# A proline and its neighbors: fitting a nanobody to a NUDIX protein

A proline sits in a loop of our target, a NUDIX domain-containing protein from a Nocardioidaceae bacterium, with nanobody side chains gathered around its ring. All structures and binding changes here come from computation, not measurement.

Target: MNTEILLTEMSTRTPMPGSWNLPGGGIDHGEHPRDAVVREVYEETGLRITPGPIIDVSSTHFTGMRHDGLVEDFHGLHVVYEATLLPESMGVTPQVLELDSSTERAEWILLSRARSLKLLAAAAHALASIK

Starting nanobody: QVQLVEYGGGSVQAGGYLRLSCVASGSTFSINVMGWYRQAPGKERELVASILTNGNTYYADSVKGRFTISRDNAKNTVYLQMNSLKPEDTAVYYCAAFNEEAFDGAYWGQGTQVTVSS

Predicted complex (target, then binder):
């Protein structure tokens, strides 16, 4: 079995540099989540995808203080999509396109090697669900 | 509401040590990334060390081998053991807590001053 997973390595702009996660990111104001995942995957990997079904939704809600002292009441929704590569991205080597990114690099990694990486929770969960 | 309070800052001579602690209070301690940042005068805040719930750690190159981060989940507390301190370590140290899924809900402490004199 030589199945690979697309992962992104966190840069020094994040709290956990050198850890690996699924590609993705935040939804811009007014942006549909399906459009956000297409945009974020492209920015982080240079690959073009068609989002498929939603496979998970999670919610995070907390109140906290930002570094500038502003207290905010934050509610985040996290949507995980299945996705298919568009034909033009078949065989294309991933490259981070966004400057000063939270992503250091993007790679296709054999599942057997991916399980030994320092994984963030979302990536670890995804790998555990693949047989 | 989660609050983070730093303890253990102070003044020490070069070569000395300090142990910082960060106590989380308020709602559940559900945030799975805890870290220490520092900011020296005229410089940007920089990540010093971080720790995941599962025990994975990160250290900035400037502190590797000298600083150790640890956490005690039963006490909702994260620690930074700082050994072999240098004048370059002088800064305000901030405890921070993040949701790892998006790194988007940072809680920050008020900061504690560390001063290392030569």

Numbering runs sequentially along each chain, and residues belong to the nanobody unless marked as the target's.

That proline is target Pro15. CDR1 and CDR2 meet its loop, while CDR3 stretches from there to target Leu120 and the strands bearing target Phe62 and Phe74. Each candidate is built on, and compared with, the best design so far, called the reference.

## Around the proline loop

Problem: Is the Ser50Arg, Phe98Ile, Asp104Thr, Tyr107Trp candidate better, worse or tied?

Solution: Far worse, by prediction. In the reference, Ser50 hydrogen-bonds to the backbone of target Pro15 and Phe98 rests against that proline, while Asp104 and Tyr107 meet the strands. The candidate has no reliable modelled placement, so the culprit is unclear.

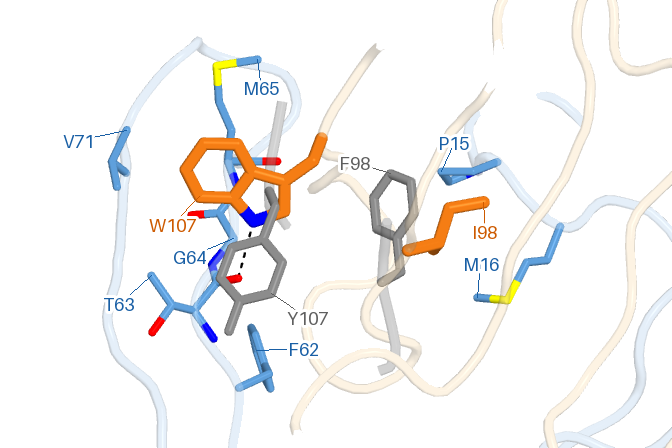
Tyr107Trp and Phe98Ile near target Phe62 and Pro15, with old side chains gray, new ones orange and target residues blue. These views use one predicted model apiece and draw its polar contacts as dashes; the text counts only contacts that most of the models share.

Problem: Do Ile51Leu, Leu52Phe, Thr57Val and Phe103Trp make a weaker or stronger partner?

Solution: Neither, as computed, so the reference stays. Phe52 keeps leucine's contacts, and Val57 retains a backbone hydrogen bond to target Lys118. Trp103 trades target Met10 and Leu120 for Met16, while Leu51 makes no lasting contact.

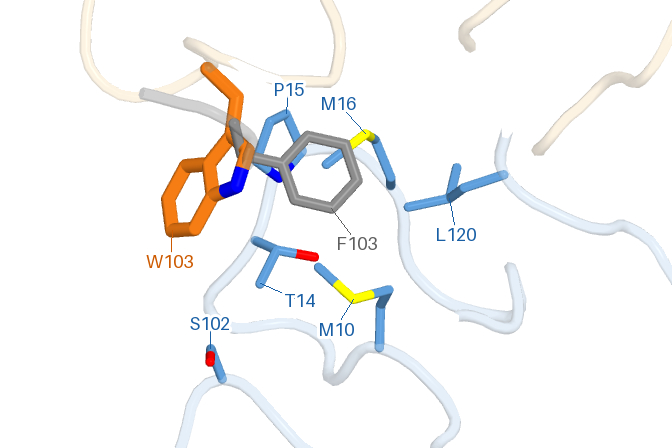
Phe103Trp among target Met10, Pro15, Met16 and Leu120.

Problem: Which direction does binding move with Tyr58Leu?

Solution: Sharply downward, in the prediction. This CDR2 tyrosine lies against target Met16 and Pro17, and with leucine no convincing complex emerges. Its flat ring probably provides a fit that a branched side chain cannot.

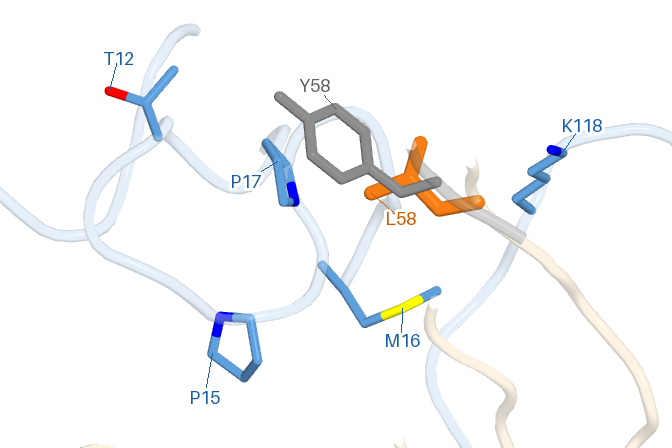
Tyr58Leu beside target Met16 and Pro17.

Problem: Do Phe103Leu and Tyr107Asp reduce binding?

Solution: Yes, predicted binding falls. Leu103 stays on the proline loop but no longer reaches target Met10 or Leu120. Asp107 only grazes the strand where tyrosine covered target Phe62 through Gly64. Either lost CDR3 ring could be responsible.

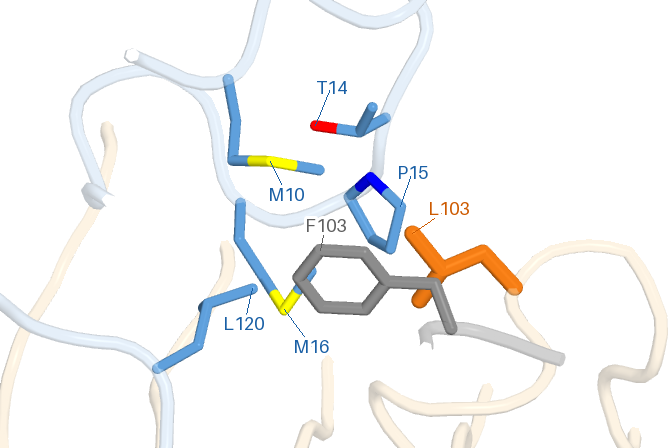
Phe103Leu with target Met10, Pro15 and Leu120.

Problem: Is Asn56Lys with Tyr58Leu a gain or a loss?

Solution: A large predicted loss, with no dependable binding position. Asn56 only brushes target Met16 and Lys118 in the reference. Since Tyr58Leu is damaging alone, we learn little about the lysine.

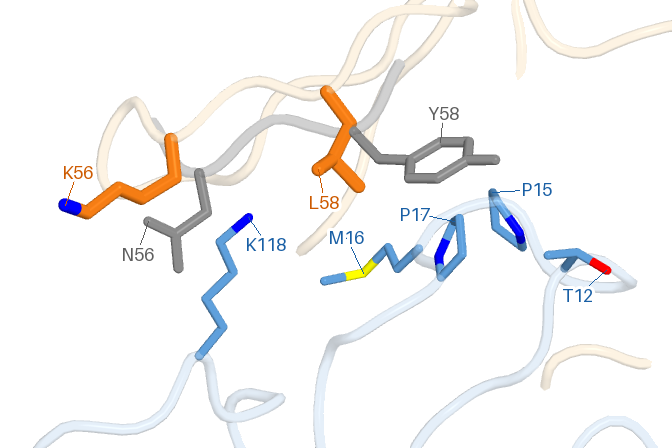
Tyr58Leu and Asn56Lys near target Pro17 and Lys118.

Problem: Better, worse or tie for Ser50Gly with Asp104Ser?

Solution: Worse, as modelled. Glycine lacks the hydroxyl that bonds to target Pro15, and Ser104 scarcely reaches target Phe74. Phe103 also slips off target Thr14 and Pro15, suggesting a wider loosening along the loop.

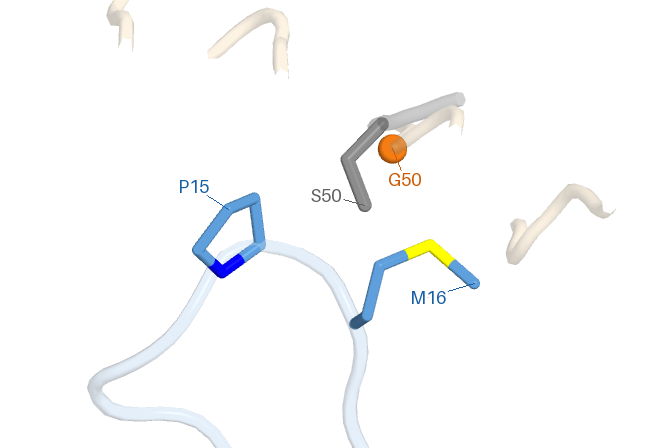
Ser50Gly beside target Pro15 and Met16.

## CDR3 and the aromatic strands

Problem: Does Ala102Leu make a weaker or stronger partner?

Solution: Apparently neither, by prediction, and it is not kept. Alanine skims target His78, whereas leucine settles against target Phe62 and Phe74. Meanwhile Val33 and Leu52 lose target Met16, which may cancel the benefit.

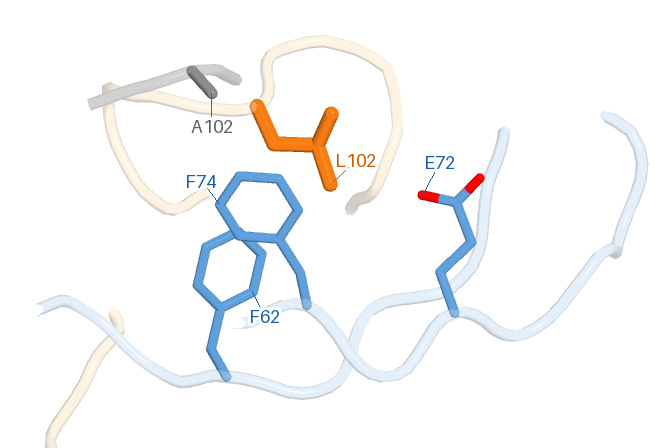
Ala102Leu near target Phe62 and Phe74, with the old binder laid onto the new pose.

Problem: Which way does binding go with Ser50Met and Ala102Tyr?

Solution: Steeply downward, as computed, leaving no trustworthy arrangement to inspect. Methionine cannot replace serine's hydrogen bond to target Pro15, and either enlarged side chain might crowd the interface.

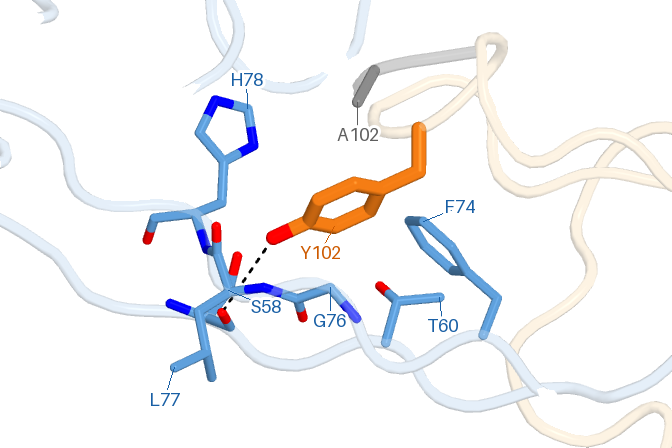
Ala102Tyr near target Thr60, Phe74 and His78.

Problem: Do Val33Ile and Asp104Tyr reduce binding?

Solution: No, they increase predicted binding, and this candidate becomes the reference. In CDR1, isoleucine keeps target Met16 and adds Pro15, both good company for a hydrocarbon side chain. Tyr104 gives up aspartate's contact with target Phe74 and only grazes target Glu72, but Ala102 now meets target Phe62 and Phe74. The credit cannot be divided.

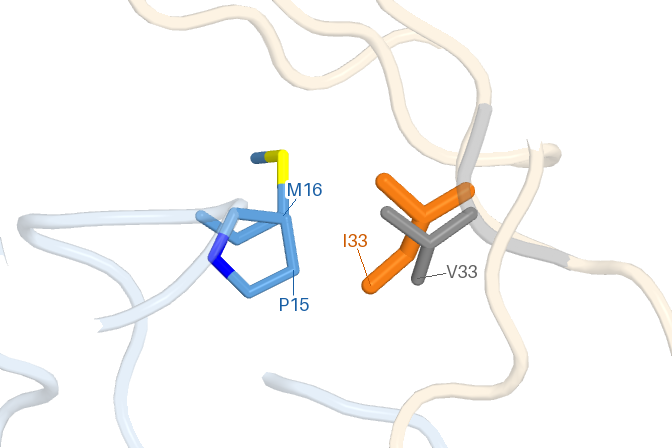
Val33Ile beside target Pro15 and Met16.

Problem: Would you call Gly105Leu a gain or a loss?

Solution: A predicted gain, and the new reference. Where glycine hardly reaches the target, leucine nestles among target Phe62, Gly64, Arg66, Glu72 and Phe74. It likely fills a hollow lined partly by aromatic rings. Neighboring Tyr104 also gains a hydrogen bond to target Glu72.

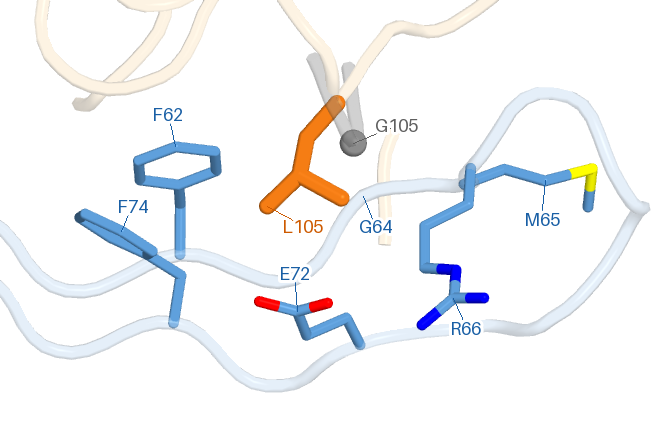
Gly105Leu among target Phe62, Arg66, Glu72 and Phe74.

## The target's Lys118 to Ala122 stretch

Problem: Is the Glu100Asp candidate better, worse or tied?

Solution: Worse, by prediction. In CDR3, Glu100 leans on target Leu120 and Ala121 and hydrogen-bonds to the target backbone at Ala121 and Ala122. Aspartate keeps only the Ala121 bond, probably because it is one carbon shorter.

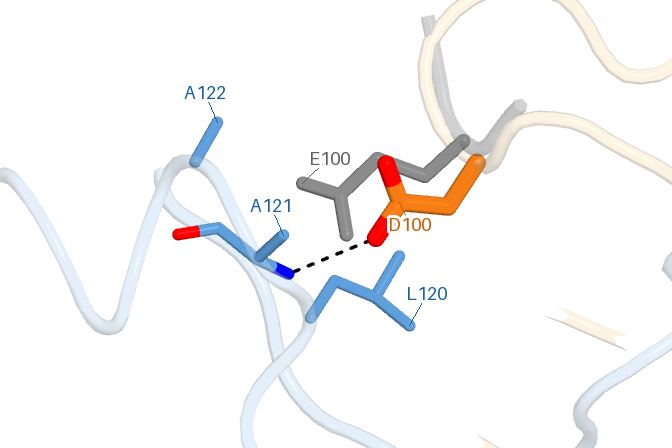
Glu100Asp beside target Leu120, Ala121 and Ala122.

Problem: Does Asn56His make a weaker or stronger partner?

Solution: Neither, as modelled, so the reference stands. Both side chains lie against target Lys118. Elsewhere, Leu52 and Tyr58 pick up target Met16 as Ile33 releases it.

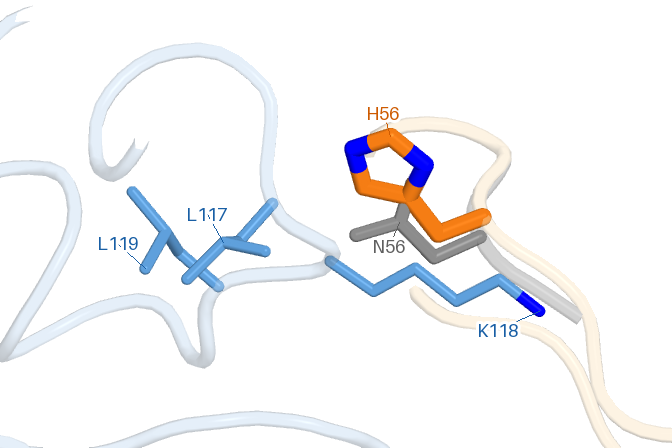
Asn56His near target Leu117, Lys118 and Leu119.

Problem: Which direction does binding move with Asn56His, Glu100Asp, Glu101Ala and Ala102Val?

Solution: Upward, in the prediction, and all four enter the reference. His56 stays on target Lys118, and Asp100 bonds to target Ala121 but not Ala122. Ala101 keeps target Thr60 while surrendering target Phe74 and a hydrogen bond to target His78. Val102 spans target Phe62 and Phe74, where alanine meets only the latter.

Alone, Asn56His ties and Glu100Asp loses. The gain therefore plausibly comes from positions 101 and 102, or from the combination.

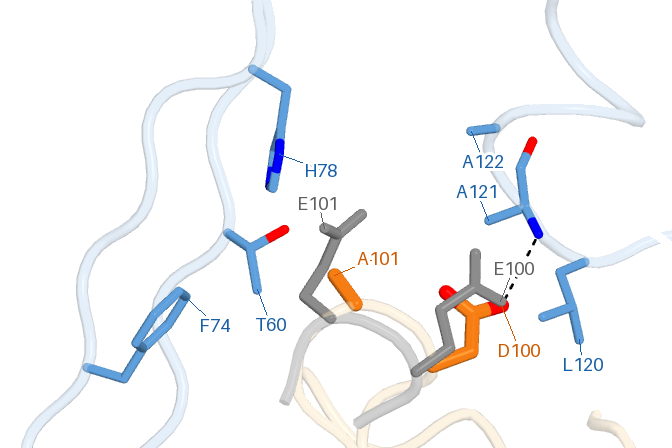
Glu100Asp and Glu101Ala with target Thr60, His78, Leu120 and Ala121.

## Across CDR2 and CDR3

Problem: Do His56Lys, Phe98Met, Asp100Tyr and Leu105Asn reduce binding?

Solution: Yes, predicted binding drops greatly, and no credible complex forms. The substitutions remove a ring from beside target Pro15, take away the carboxylate near target Ala121 and make position 105 polar. Any of them, or the lysine, could contribute.

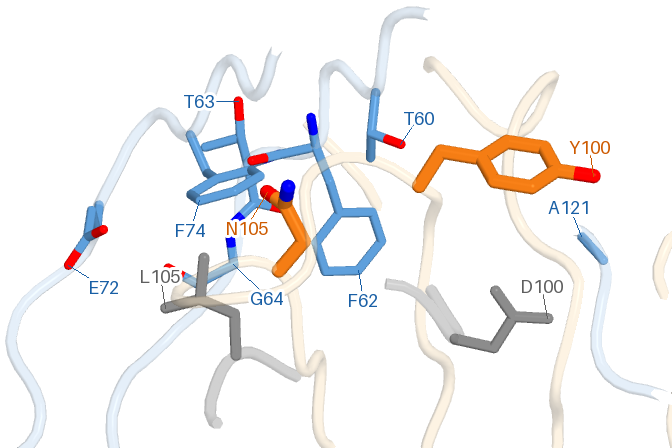
Leu105Asn and Asp100Tyr near target Phe62, Phe74 and Ala121, with the candidate laid onto the earlier design's pose.

Problem: Are Ser50Trp, Leu52Phe, Tyr58Asn and Asn99Asp together a gain or a loss?

Solution: A heavy computed loss, with the nanobody's placement uncertain. The reference residues meet target Pro15, Met16, Pro17 and Phe62, respectively. Earlier candidates make positions 50 and 58 the likeliest suspects.

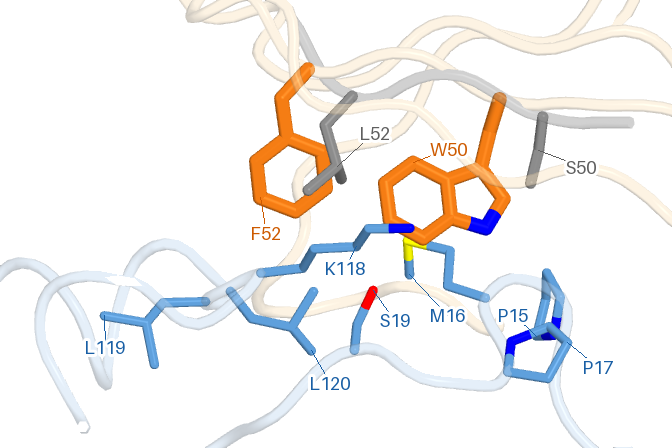
Ser50Trp and Leu52Phe near target Pro15, Met16 and Leu120.

Problem: Does Asp100Phe make a weaker or stronger partner?

Solution: Weaker, by prediction. Phenylalanine still touches target Leu120 but cannot hydrogen-bond to target Ala121. As with Glu100Asp, losing a bond to this backbone appears costly.

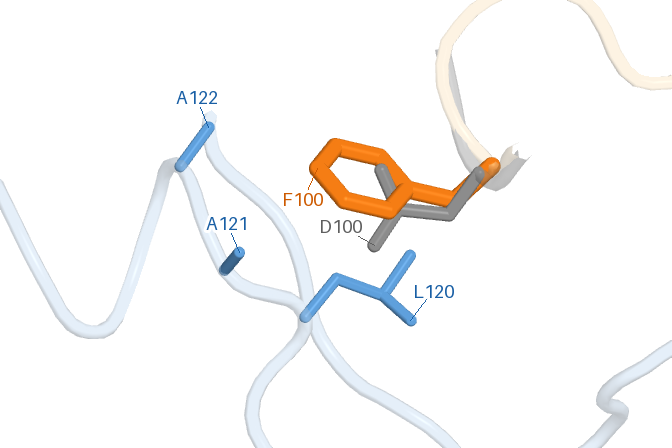
Asp100Phe beside target Leu120, Ala121 and Ala122.

Problem: Which way does binding go with Asn54Leu and Leu105Gly?

Solution: Far downward, as computed. Position 54 loses its faint touch on target Leu119, and Gly105 merely skims the patch around target Phe62 and Phe74. Undoing the helpful Gly105Leu probably explains much of the drop, though Asn54Leu may add to it.

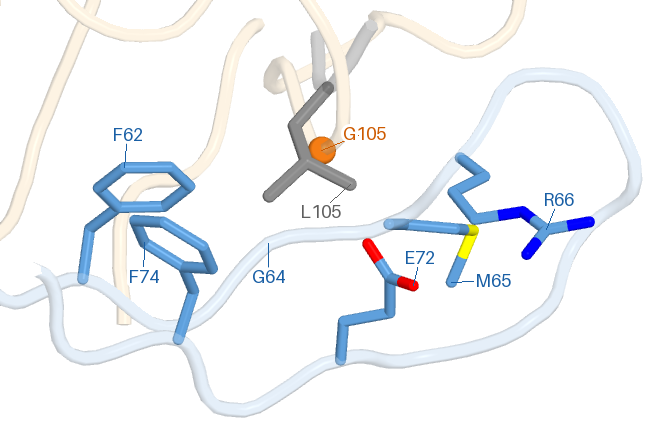
Leu105Gly among target Phe62, Arg66, Glu72 and Phe74.

## The whole interface

The best design carries Val33Ile, Asn56His, Glu100Asp, Glu101Ala, Ala102Val, Asp104Tyr and Gly105Leu. It is predicted to be far better than the start, with a confidently modelled interface.

Final nanobody: QVQLVEYGGGSVQAGGYLRLSCVASGSTFSINIMGWYRQAPGKERELVASILTNGHTYYADSVKGRFTISRDNAKNTVYLQMNSLKPEDTAVYYCAAFNDAVFYLAYWGQGTQVTVSS

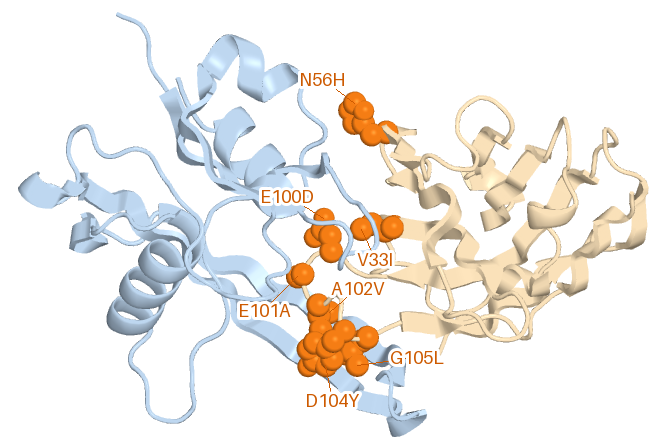
The final complex, with the target pale blue, the binder pale orange and side chains that differ from the start as orange spheres.

At the target's proline loop, the predictions favor an aromatic ring at position 58, where tyrosine serves. Combined substitutions also support, less directly, a small hydrogen-bonding Ser50, a nonpolar Ile33 and aromatics at 98 and 103.

Over target Phe62 and Phe74, they favor nonpolar cover, most clearly Leu105, accompanied by Val102, Tyr104 and Tyr107. Near target Ala121, they favor a hydrogen-bond acceptor at position 100: glutamate beats aspartate in direct comparison, and aspartate beats phenylalanine. Position 56 accepts asparagine or histidine.

The predictions argue against removing the Tyr58 ring or making position 100 purely hydrophobic and, more tentatively, against bulk at 50 and a tiny or polar residue at 105.